The target was an acylphosphatase from Sordariomycetes, or possibly one domain of it: MATKRVYFLAHGGMVQGVGFRYFTRHEAKKHNLTGWVRNTDSNQVEGEAQGDDTALAEFLKKVNVGPEGSHVVKLDKEDRDPVDTEKEFVVRR

The starting binder was an antibody Fv with heavy and light variable domains: VH: QITLKESGPTLVKPTQTLTLTCTFSGFSVSATNFLASWIRQPPGKALEWLALIVYNKFKHNNPSLKSRLTVTKDTSKNQVVLTMTNMDPVDTATYYCARLSSEDTLEYWGQGTLVTVSS VL: DIQMTQSPSSLSTSVGDRVTITCRASQGVDGGLAWYQQKPGKAPKLLIYEASVLQSGVASRFSGSGSGTDFTFTISSLQPEDVATYFCQQNGTPVWTFGQGTKLEIK

Modelled complex:
């Protein structure tokens, strides 16, 4: 499977204040993905994830569902160029 | 600049419904970055989270109290309203409203209002 | 729900002393951990979030560390105005839960 990188933007409903960033990092680690996630200033959660194409697809399905208490109205996605030296998935400020 | 003020009754009888209002000043409850929470603190005990509400009226209530809680927003008065049914003496607490930052922190708090539930 | 257990429940020490308070979560909270100061009759004040990030406007003598289930809050040099109850809160997983608090006094 080829390495892919995807930018994602989760629109609430309710995506901030429900542990979304930590849920996302947990799911990314489960799928051996690297990248980052953060809360926007407009009640959204955004990030980038990188790894195996199949793992990315499963990860994005989980993000589109979100953690307990969340409500994802829409998940925007955009392909990005892979990054060669990324080692972990981090919560960014 | 940003302030929150809780208002409502200070004494409630068992089985009655409590209604508390949180009035925001210096910030609009309609802003797209608006998130607010209700939290309570029984005398001498830990804080307990009650509910979260966002600008678009989506809500997440504490499951342990879910059937008893309703949180609504009145944009014309710049207020958030907590309704809690079937009050019991164990619900005696100071009730706070708070605004969340984009870091999911409880950054701004109201002064709190003590609600006593007794016969 | 994730239980937050603080230690100690109360602490009496001297101005200038180093104060250490611990908070243990019943499950991993993955850095979603905040510390608050609460004085009698007042609302809590946020001091630290993300386990170790100092809130804007908070004195640098306050610090936090830890990950997973074990977290530490430190006051490097206790000041008279630091007399308060301190408690942790996890916001890493719904439902948010709070520690029972540590009452800090000066001898």
């Amino acid at each position: 499977m080829a390495t892919k990188r995807v930018y994602f933007l989760a629109h609430g409903g309710m995506v901030q204040g429900v542990g979304f960033r930590y849920f996302t990092r947990h799911e990314a680690k489960k799928h051996n993905l690297t990248g980052w996630v953060r809360n926007t200033d407009s009640n959204q959660v955004e990030g980038e994830a990188q790894g195996d194409d199949t793992a990315l697809a499963e990860f994005l399905k989980k993000v589109n569902v979100g953690p307990e208490g969340s409500h994802v109205v829409k998940l925007d996605k955009e392909d990005r160029d892979p990054v060669d030296t990324e080692k972990e998935f981090v919560v960014r400020r | 600049q940003i302030t929150l003020k809780e208002s409502g009754p200070t004494l409630v009888k068992p089985t009655q419904t409590l209604t508390l209002t949180c009035t925001f000043s210096g910030f609009s409850v309609s802003a797209t970055n608006f998130l607010a929470s209700w939290i309570r603190q029984p005398p001498g005990k830990a804080l307990e989270w009650l509910a979260l509400i966002v600008y678009n009226k989506f809500k997440h209530n504490n499951p342990s109290l879910k059937s008893r809680l309703t949180v609504t927003k009145d944009t014309s008065k710049n207020q958030v309203v907590l309704t809690m049914t079937n009050m019991d003496p164990v619900d005696t607490a100071t009730y706070y409203c708070a605004r969340l930052s984009s870091e999911d922190t409880l950054e701004y708090w109201g002064q709190g209002t003590l609600v006593t539930v007794s016969s | 729900d994730i239980q937050m257990t603080q230690s100690p429940s109360s602490l009496s020490t001297s101005v200038g002393d180093r104060v250490t308070i611990t908070c243990r979560a019943s499950q991993g909270v993955d850095g979603g951990l905040a510390w608050y100061q609460q004085k009698p009759g007042k609302a809590p004040k946020l001091l630290i979030y993300e386990a170790s990030v100092l809130q804007s406007g908070v004195a640098s003598r306050f610090s936090g560390s830890g990950s997973g289930t074990d977290f530490t809050f430190t006051i490097s040099s206790l000041q008279p105005e630091d007399v308060a109850t301190y408690f942790c809160q996890q916001n890493g997983t719904p439902v948010w839960t709070f520690g029972q608090g540590t009452k800090l006094e000066i001898k």

The site centered on a glycine-rich target loop, G13 to G19, and the helix that follows it, bearing R21, Y22 and R25. Target N39 to N43, G69, H71 and R93 completed the surface. CDR-H2 covered target M14, CDR-H3 reached R21 and N39, and the light chain met the helix and the end of the loop.

Numbering is sequential along each chain; binder residues are marked heavy or light, and unmarked residues are the target's. Each trial was built on and compared with the template, the best design up to that point. All structures and binding outcomes were computer predictions, with no measurement behind them.

## Trial 1: light 32

With light G32D, the binder's predicted affinity fell steeply. This CDR-L1 glycine had only grazed target Y22, and the variant could not be placed reliably on the target. There may have been too little room beside the ring for a side chain.

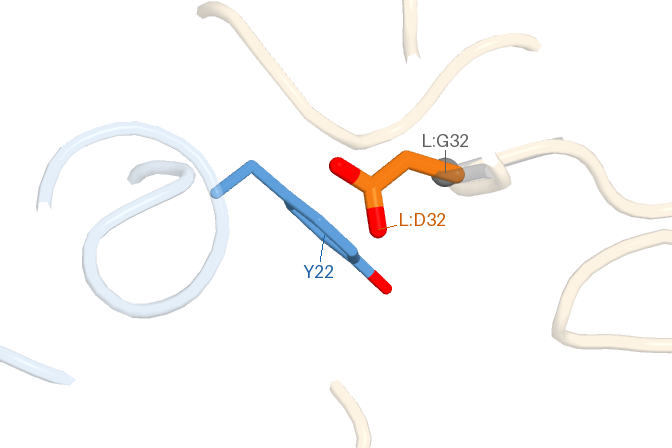
Light G32D, laid onto the template's pose near target Y22, with the old side chain gray, the new one orange and the target blue. Throughout, dashed lines are the polar contacts of just the one model drawn; the text follows the consensus of the predictions, so the two can differ.

## Trial 2: heavy 58, 102 and 104

Calculations indicated that heavy F58L, S102R and D104N together strongly disfavored complex formation. No dependable structure emerged. In the template, heavy D104 of CDR-H3 had formed a salt bridge with target R21 and hydrogen bonds to N39 and the G17 backbone. Loss of its charge was a plausible cause, though the other substitutions could not be excluded.

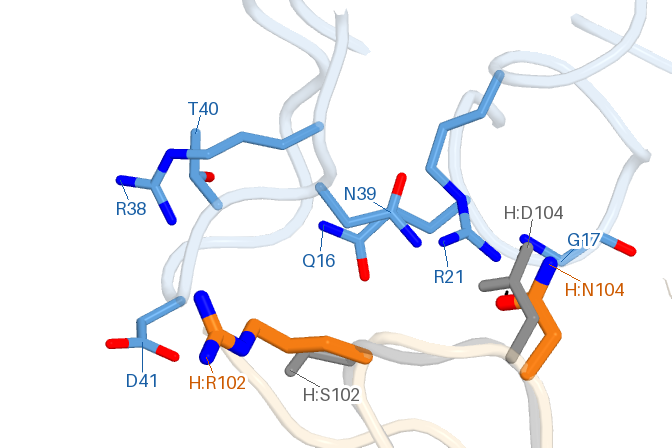
Heavy D104N and S102R with target G17, R21, N39 and D41.

## Trial 3: heavy 33

When heavy N33F was made, the binder was predicted to bind far worse. The CDR-H1 asparagine had been just within reach of target D41, and the variant had no well-defined placement. A bulky ring without hydrogen-bonding groups probably suited this polar turn poorly.

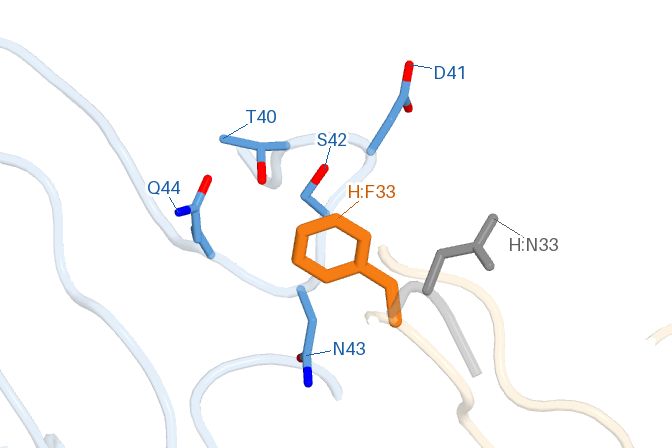
Heavy N33F, laid onto the template's pose beside target T40 to Q44.

## Trial 4: light 31, 49 and 92

The variant with light G31P, Y49L and G92R was modelled as roughly on par with the template. The new proline and arginine rested against target Y22, which the glycines had merely brushed. However, light L49 nearly lost touch with R93, and light D30 gave up its backbone hydrogen bond to R25. Gains and losses may have cancelled, and the template was retained.

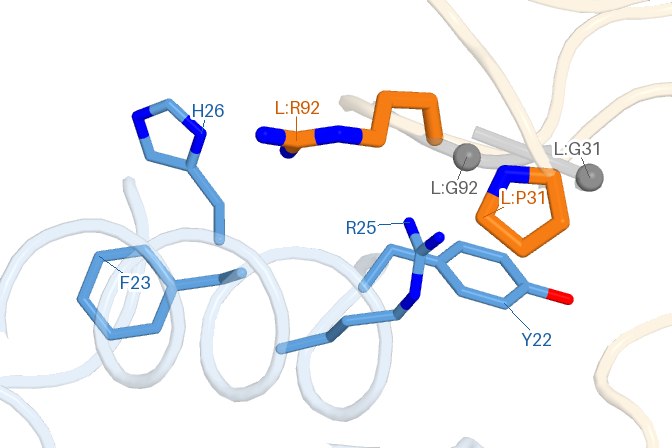
Light G92R and G31P with target Y22, F23, R25 and H26.

## Trial 5: heavy 60, light 32 and 92

The interaction made by the variant with heavy H60Q, light G32M and light G92Y lost much of its predicted strength. Heavy H60 had lain against target M14 and G69, and no credible complex was obtained after the change. Although no substitution was isolated, crowding at light 32 would fit both this result and trial 1.

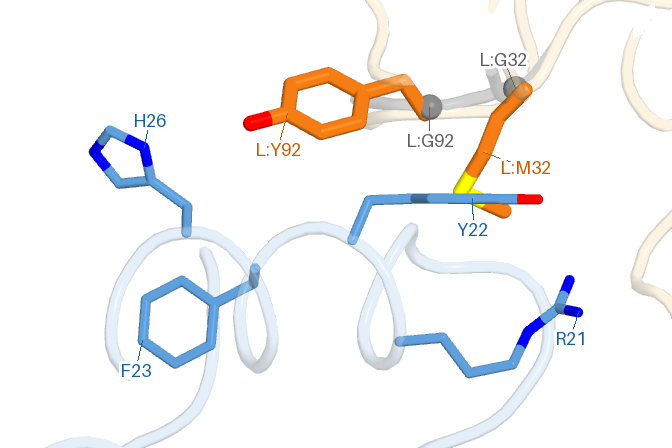
Light G92Y and G32M, laid onto the template's pose near target R21, Y22, F23 and H26.

## Trial 6: heavy 52

Once the binder carried heavy L52D, its computed affinity dropped sharply. The CDR-H2 leucine had covered target M14 and G17, whereas aspartate made no lasting contact. The binder shifted, and heavy N56, H60 and D104 lost contacts with the same loop. The cost of stripping water from a carboxylate beside methionine was a likely reason.

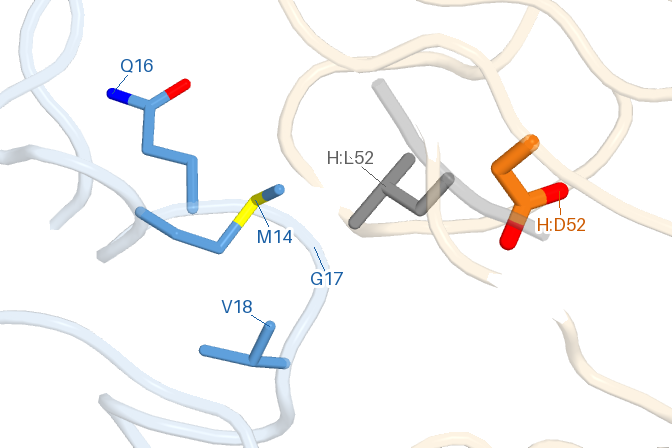
Heavy L52D with target M14, Q16, G17 and V18.

## Trial 7: light 94

By calculation, light P94A strongly favored complex formation. Alanine kept the contact that proline had made with target V18, and nearby light W96 gained a hydrogen bond to the G17 backbone. Heavy H60 left G69, and light D30 lost its backbone bond to R25. Removing the proline ring may have let CDR-L3 settle against the target loop. This variant became the template.

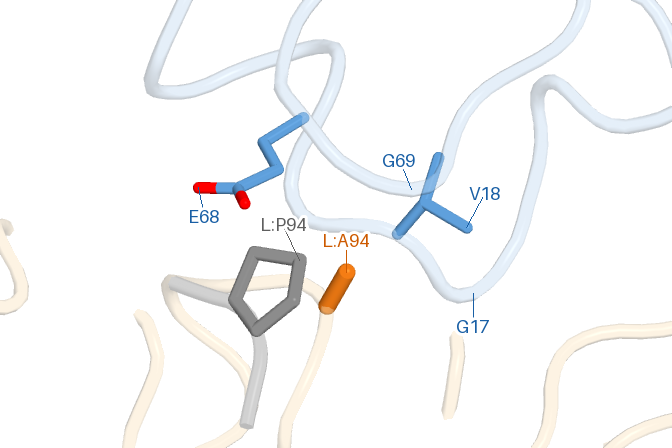
Light P94A with target G17, V18, E68 and G69.

## Trial 8: heavy 58 and 102, light 50

With heavy F58W, heavy S102T and light E50D in place, the binder was expected to bind about equally well. Tryptophan covered target G13, M14 and H71 as phenylalanine had, and threonine exchanged a hydrogen bond to D41 for packing. The shorter light D50 still bonded to Y22 but lost the salt bridge with R21. None was carried forward.

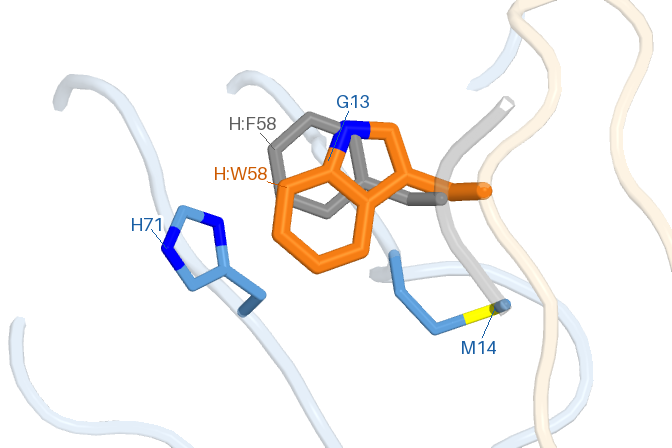
Heavy F58W with target G13, M14 and H71.

## Trial 9: heavy 52 and 58, light 93

The combination of heavy L52I, heavy F58L and light T93V was predicted to bind much more loosely than the template. Heavy I52 still met target M14 and G17, while heavy L58 kept G13 and H71 but lost M14. Light V93 lost the threonine's faint contact with G17 to G19. These modest changes did not explain so large a decline.

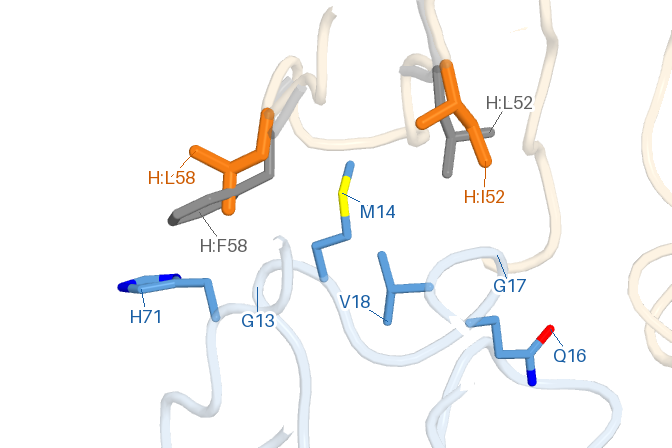
Heavy F58L and L52I with target G13, M14, G17 and H71.

## Trial 10: heavy 35, light 92 and 93

With heavy L35N, light G92E and light T93I, the modelled interaction lost strength against the template. Heavy N35 no longer engaged target Q16, light I93 and A94 slipped from the loop, and heavy D104 stopped packing against G17. Light E92 gained contact with Y22, and light D30 added bonds to R25 and K29. These gains apparently could not repay a poorer fit to the loop.

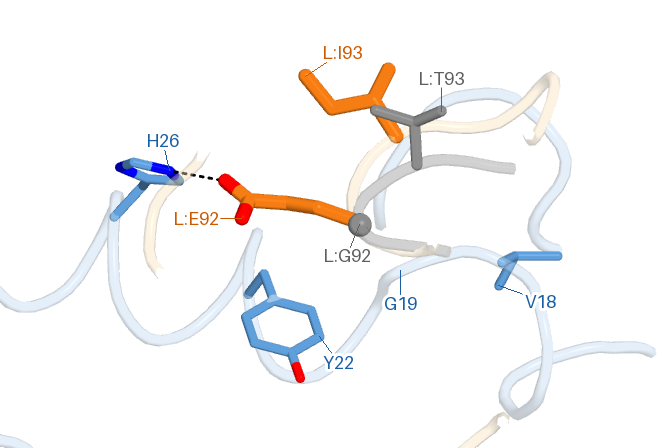
Light G92E and T93I with target V18, G19, Y22 and H26.

## Trial 11: heavy 35 and 102, light 31

When the binder carried heavy L35K, heavy S102I and light G31I, its predicted affinity rose. Lysine, a hydrocarbon chain with a charged tip, preserved the packing against target Q16 and added a hydrogen bond. Heavy I102 kept its backbone bond to N39 and spread across N39, T40 and D41, while heavy N33 took over hydrogen bonding to D41. Light I31 leaned on Y22.

Elsewhere, light E50 gained a salt bridge with R93 and heavy E103 lost its bridge with R21. No single substitution could be credited, and all three joined light A94 in the new template.

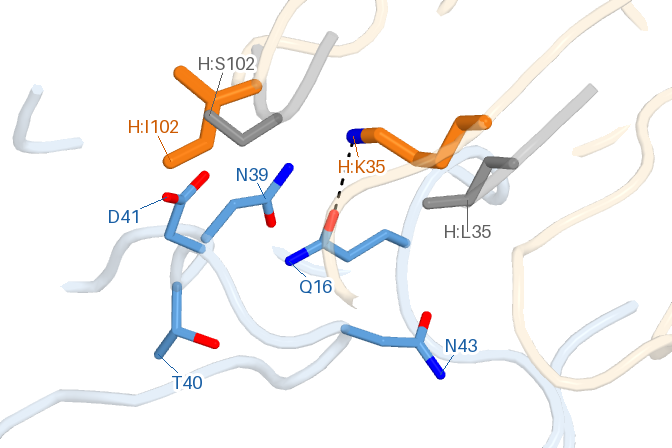
Heavy S102I and L35K with target Q16, N39, T40 and D41.

## Trial 12: heavy 33, 58 and 59

Calculations showed heavy N33R, F58L and K59I to be jointly about neutral toward complex formation. Arginine formed a salt bridge with target D41, leucine kept G13 but lost H71, and heavy 59 remained marginal. Heavy V54 and N56 also lost loop contacts, perhaps offsetting the new charge pair. The template stood.

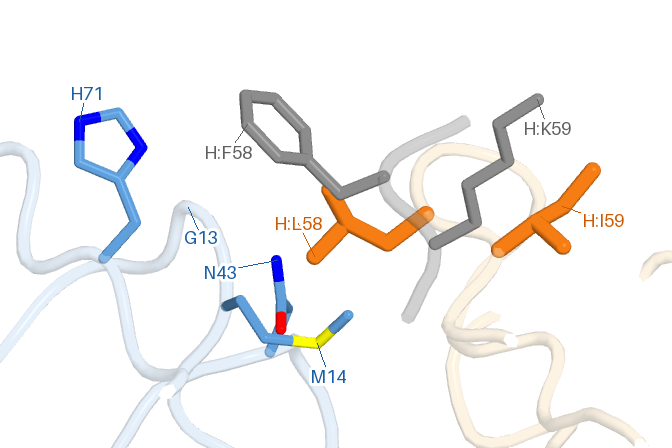
Heavy F58L and K59I with target G13, M14, N43 and H71.

## Trial 13: heavy 58

After heavy F58Y, the binder was predicted to bind about as well as before. Tyrosine retained target G13 and H71, reached M14 and hydrogen bonded to H71. That bond may only have replaced one to water, and the substitution was not kept.

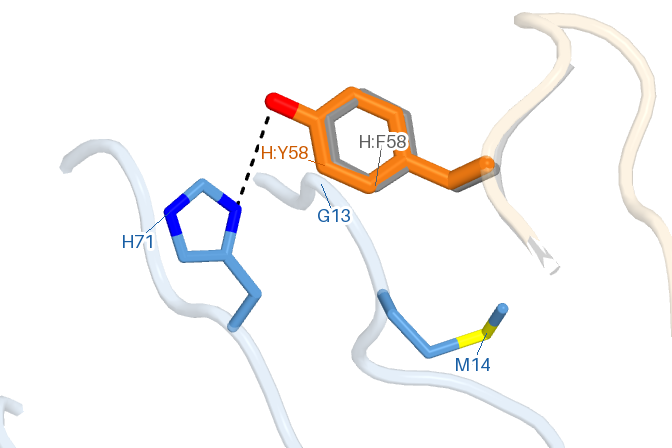
Heavy F58Y with target G13, M14 and H71.

## Trial 14: heavy 103

The heavy E103D variant was roughly level with the template in computed affinity. Aspartate preserved the backbone hydrogen bond to target R21 and added a salt bridge. Since R21 already paired with heavy D104 and light E50, another acid probably had little to offer. The template was unchanged.

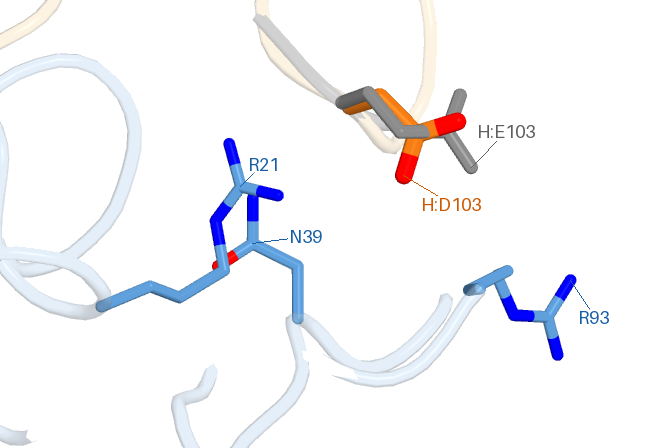
Heavy E103D with target R21, N39 and R93.

## Trial 15: heavy 56 and 102, light 50

The interaction formed with heavy N56Y, heavy I102F and light E50D kept about the same predicted strength. Heavy 56 lost its bond to the target G13 backbone, heavy F102 packed against D41 alone, and light D50 lacked the bridges to R21 and R93. New packing by light D30 and I31 around R25 and V91 may have compensated. The variant was not adopted.

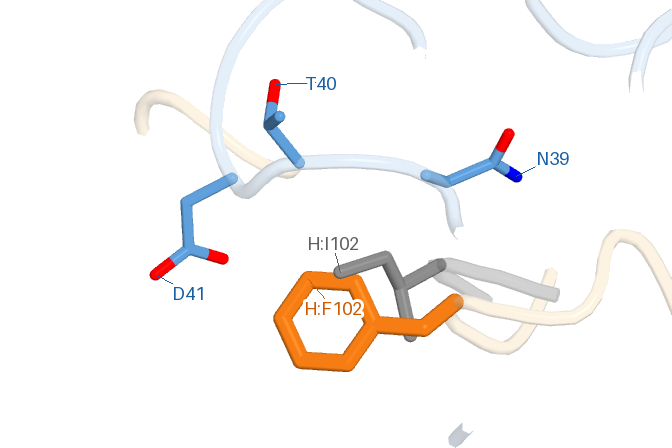
Heavy I102F with target N39, T40 and D41.

## Trial 16: heavy 33 and 56, light 91

With heavy N33R, heavy N56Y and light N91M, expected affinity held roughly steady. Heavy R33 bonded to target D41 backbone to backbone, heavy Y56 found no stable partner, and light M91 stayed at the fringe of G19 and Y22. Light W96 lost its bond to G17, suggesting that this bond was not essential here. The template remained.

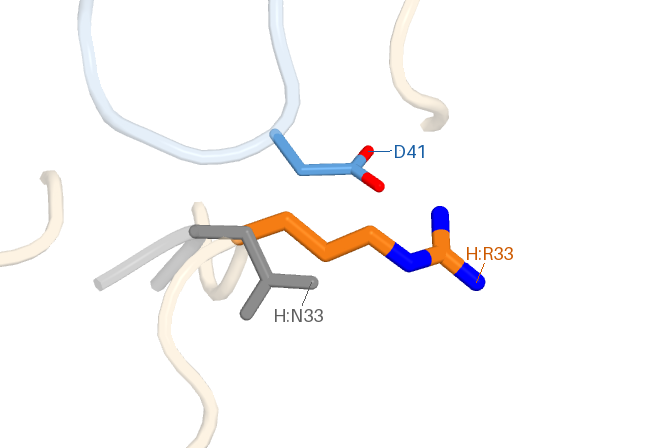
Heavy N33R with target D41.

## Trial 17: light 50

Light E50Y was calculated to be essentially neutral toward complex formation. Tyrosine replaced the salt bridges to target R21 and R93 with a hydrogen bond to R21 and packing against V91 and R93. Heavy E103 resumed pairing with R21, which may have cushioned the loss of charge. The template kept its glutamate.

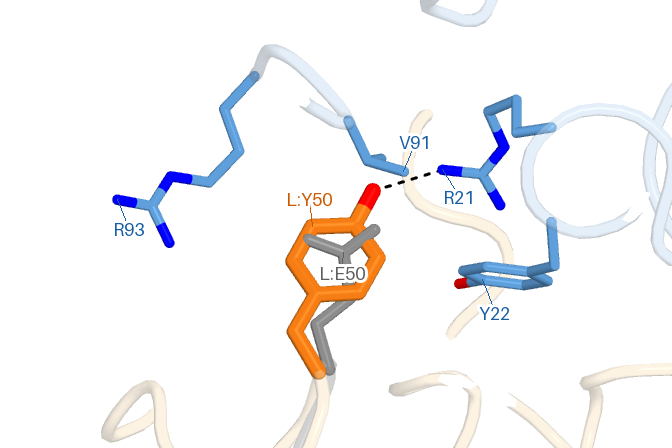
Light E50Y with target R21, Y22, V91 and R93.

## Trial 18: heavy 58

When heavy F58T was made, the modelled binder bound about equally well. Threonine gave up target H71 but lay against G13 and M14 and hydrogen bonded to the G13 backbone. An aromatic ring thus appeared dispensable here, though the substitution was not carried forward.

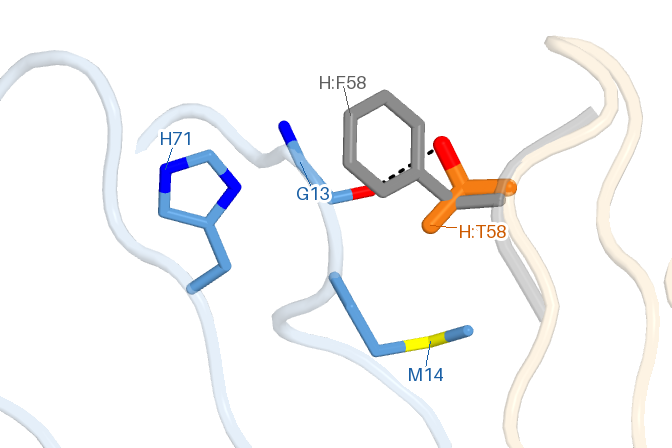
Heavy F58T with target G13, M14 and H71.

## The resulting interface

The best design was the variant from trial 11, predicted to bind far better than the start. It carried heavy L35K, heavy S102I, light G31I and light P94A: VH: QITLKESGPTLVKPTQTLTLTCTFSGFSVSATNFKASWIRQPPGKALEWLALIVYNKFKHNNPSLKSRLTVTKDTSKNQVVLTMTNMDPVDTATYYCARLSIEDTLEYWGQGTLVTVSS VL: DIQMTQSPSSLSTSVGDRVTITCRASQGVDIGLAWYQQKPGKAPKLLIYEASVLQSGVASRFSGSGSGTDFTFTISSLQPEDVATYFCQQNGTAVWTFGQGTKLEIK

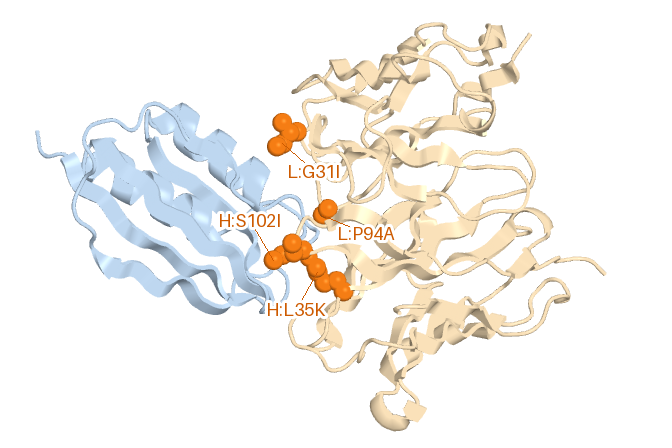
The whole final complex, with the target pale blue, the binder pale orange and side chains that differ from the start as orange spheres.

The predictions favored a close fit to the target's glycine-rich loop: leucine at heavy 52 over M14 and G17, light W96 against G17, and alanine in preference to proline at light 94 beside V18. That alanine was the only gain traced to a single substitution. Aspartate at heavy 104 linked G17, R21 and N39 and appeared worth preserving, although it was never changed alone.

Around this core, the predictions favored, as a set, a long hydrogen-bond donor at heavy 35 for Q16 and nonpolar side chains at heavy 102 and light 31 for the N39 to D41 stretch and Y22. Heavy 58, heavy 103 and light 50 accepted alternatives, and extra polar bonds there brought no evident benefit. The changes to avoid were an acid at heavy 52, phenylalanine at heavy 33 and replacement of the glycine at light 32. Nonpolar replacements for light T93 were also suspect, though they were seen only in combinations.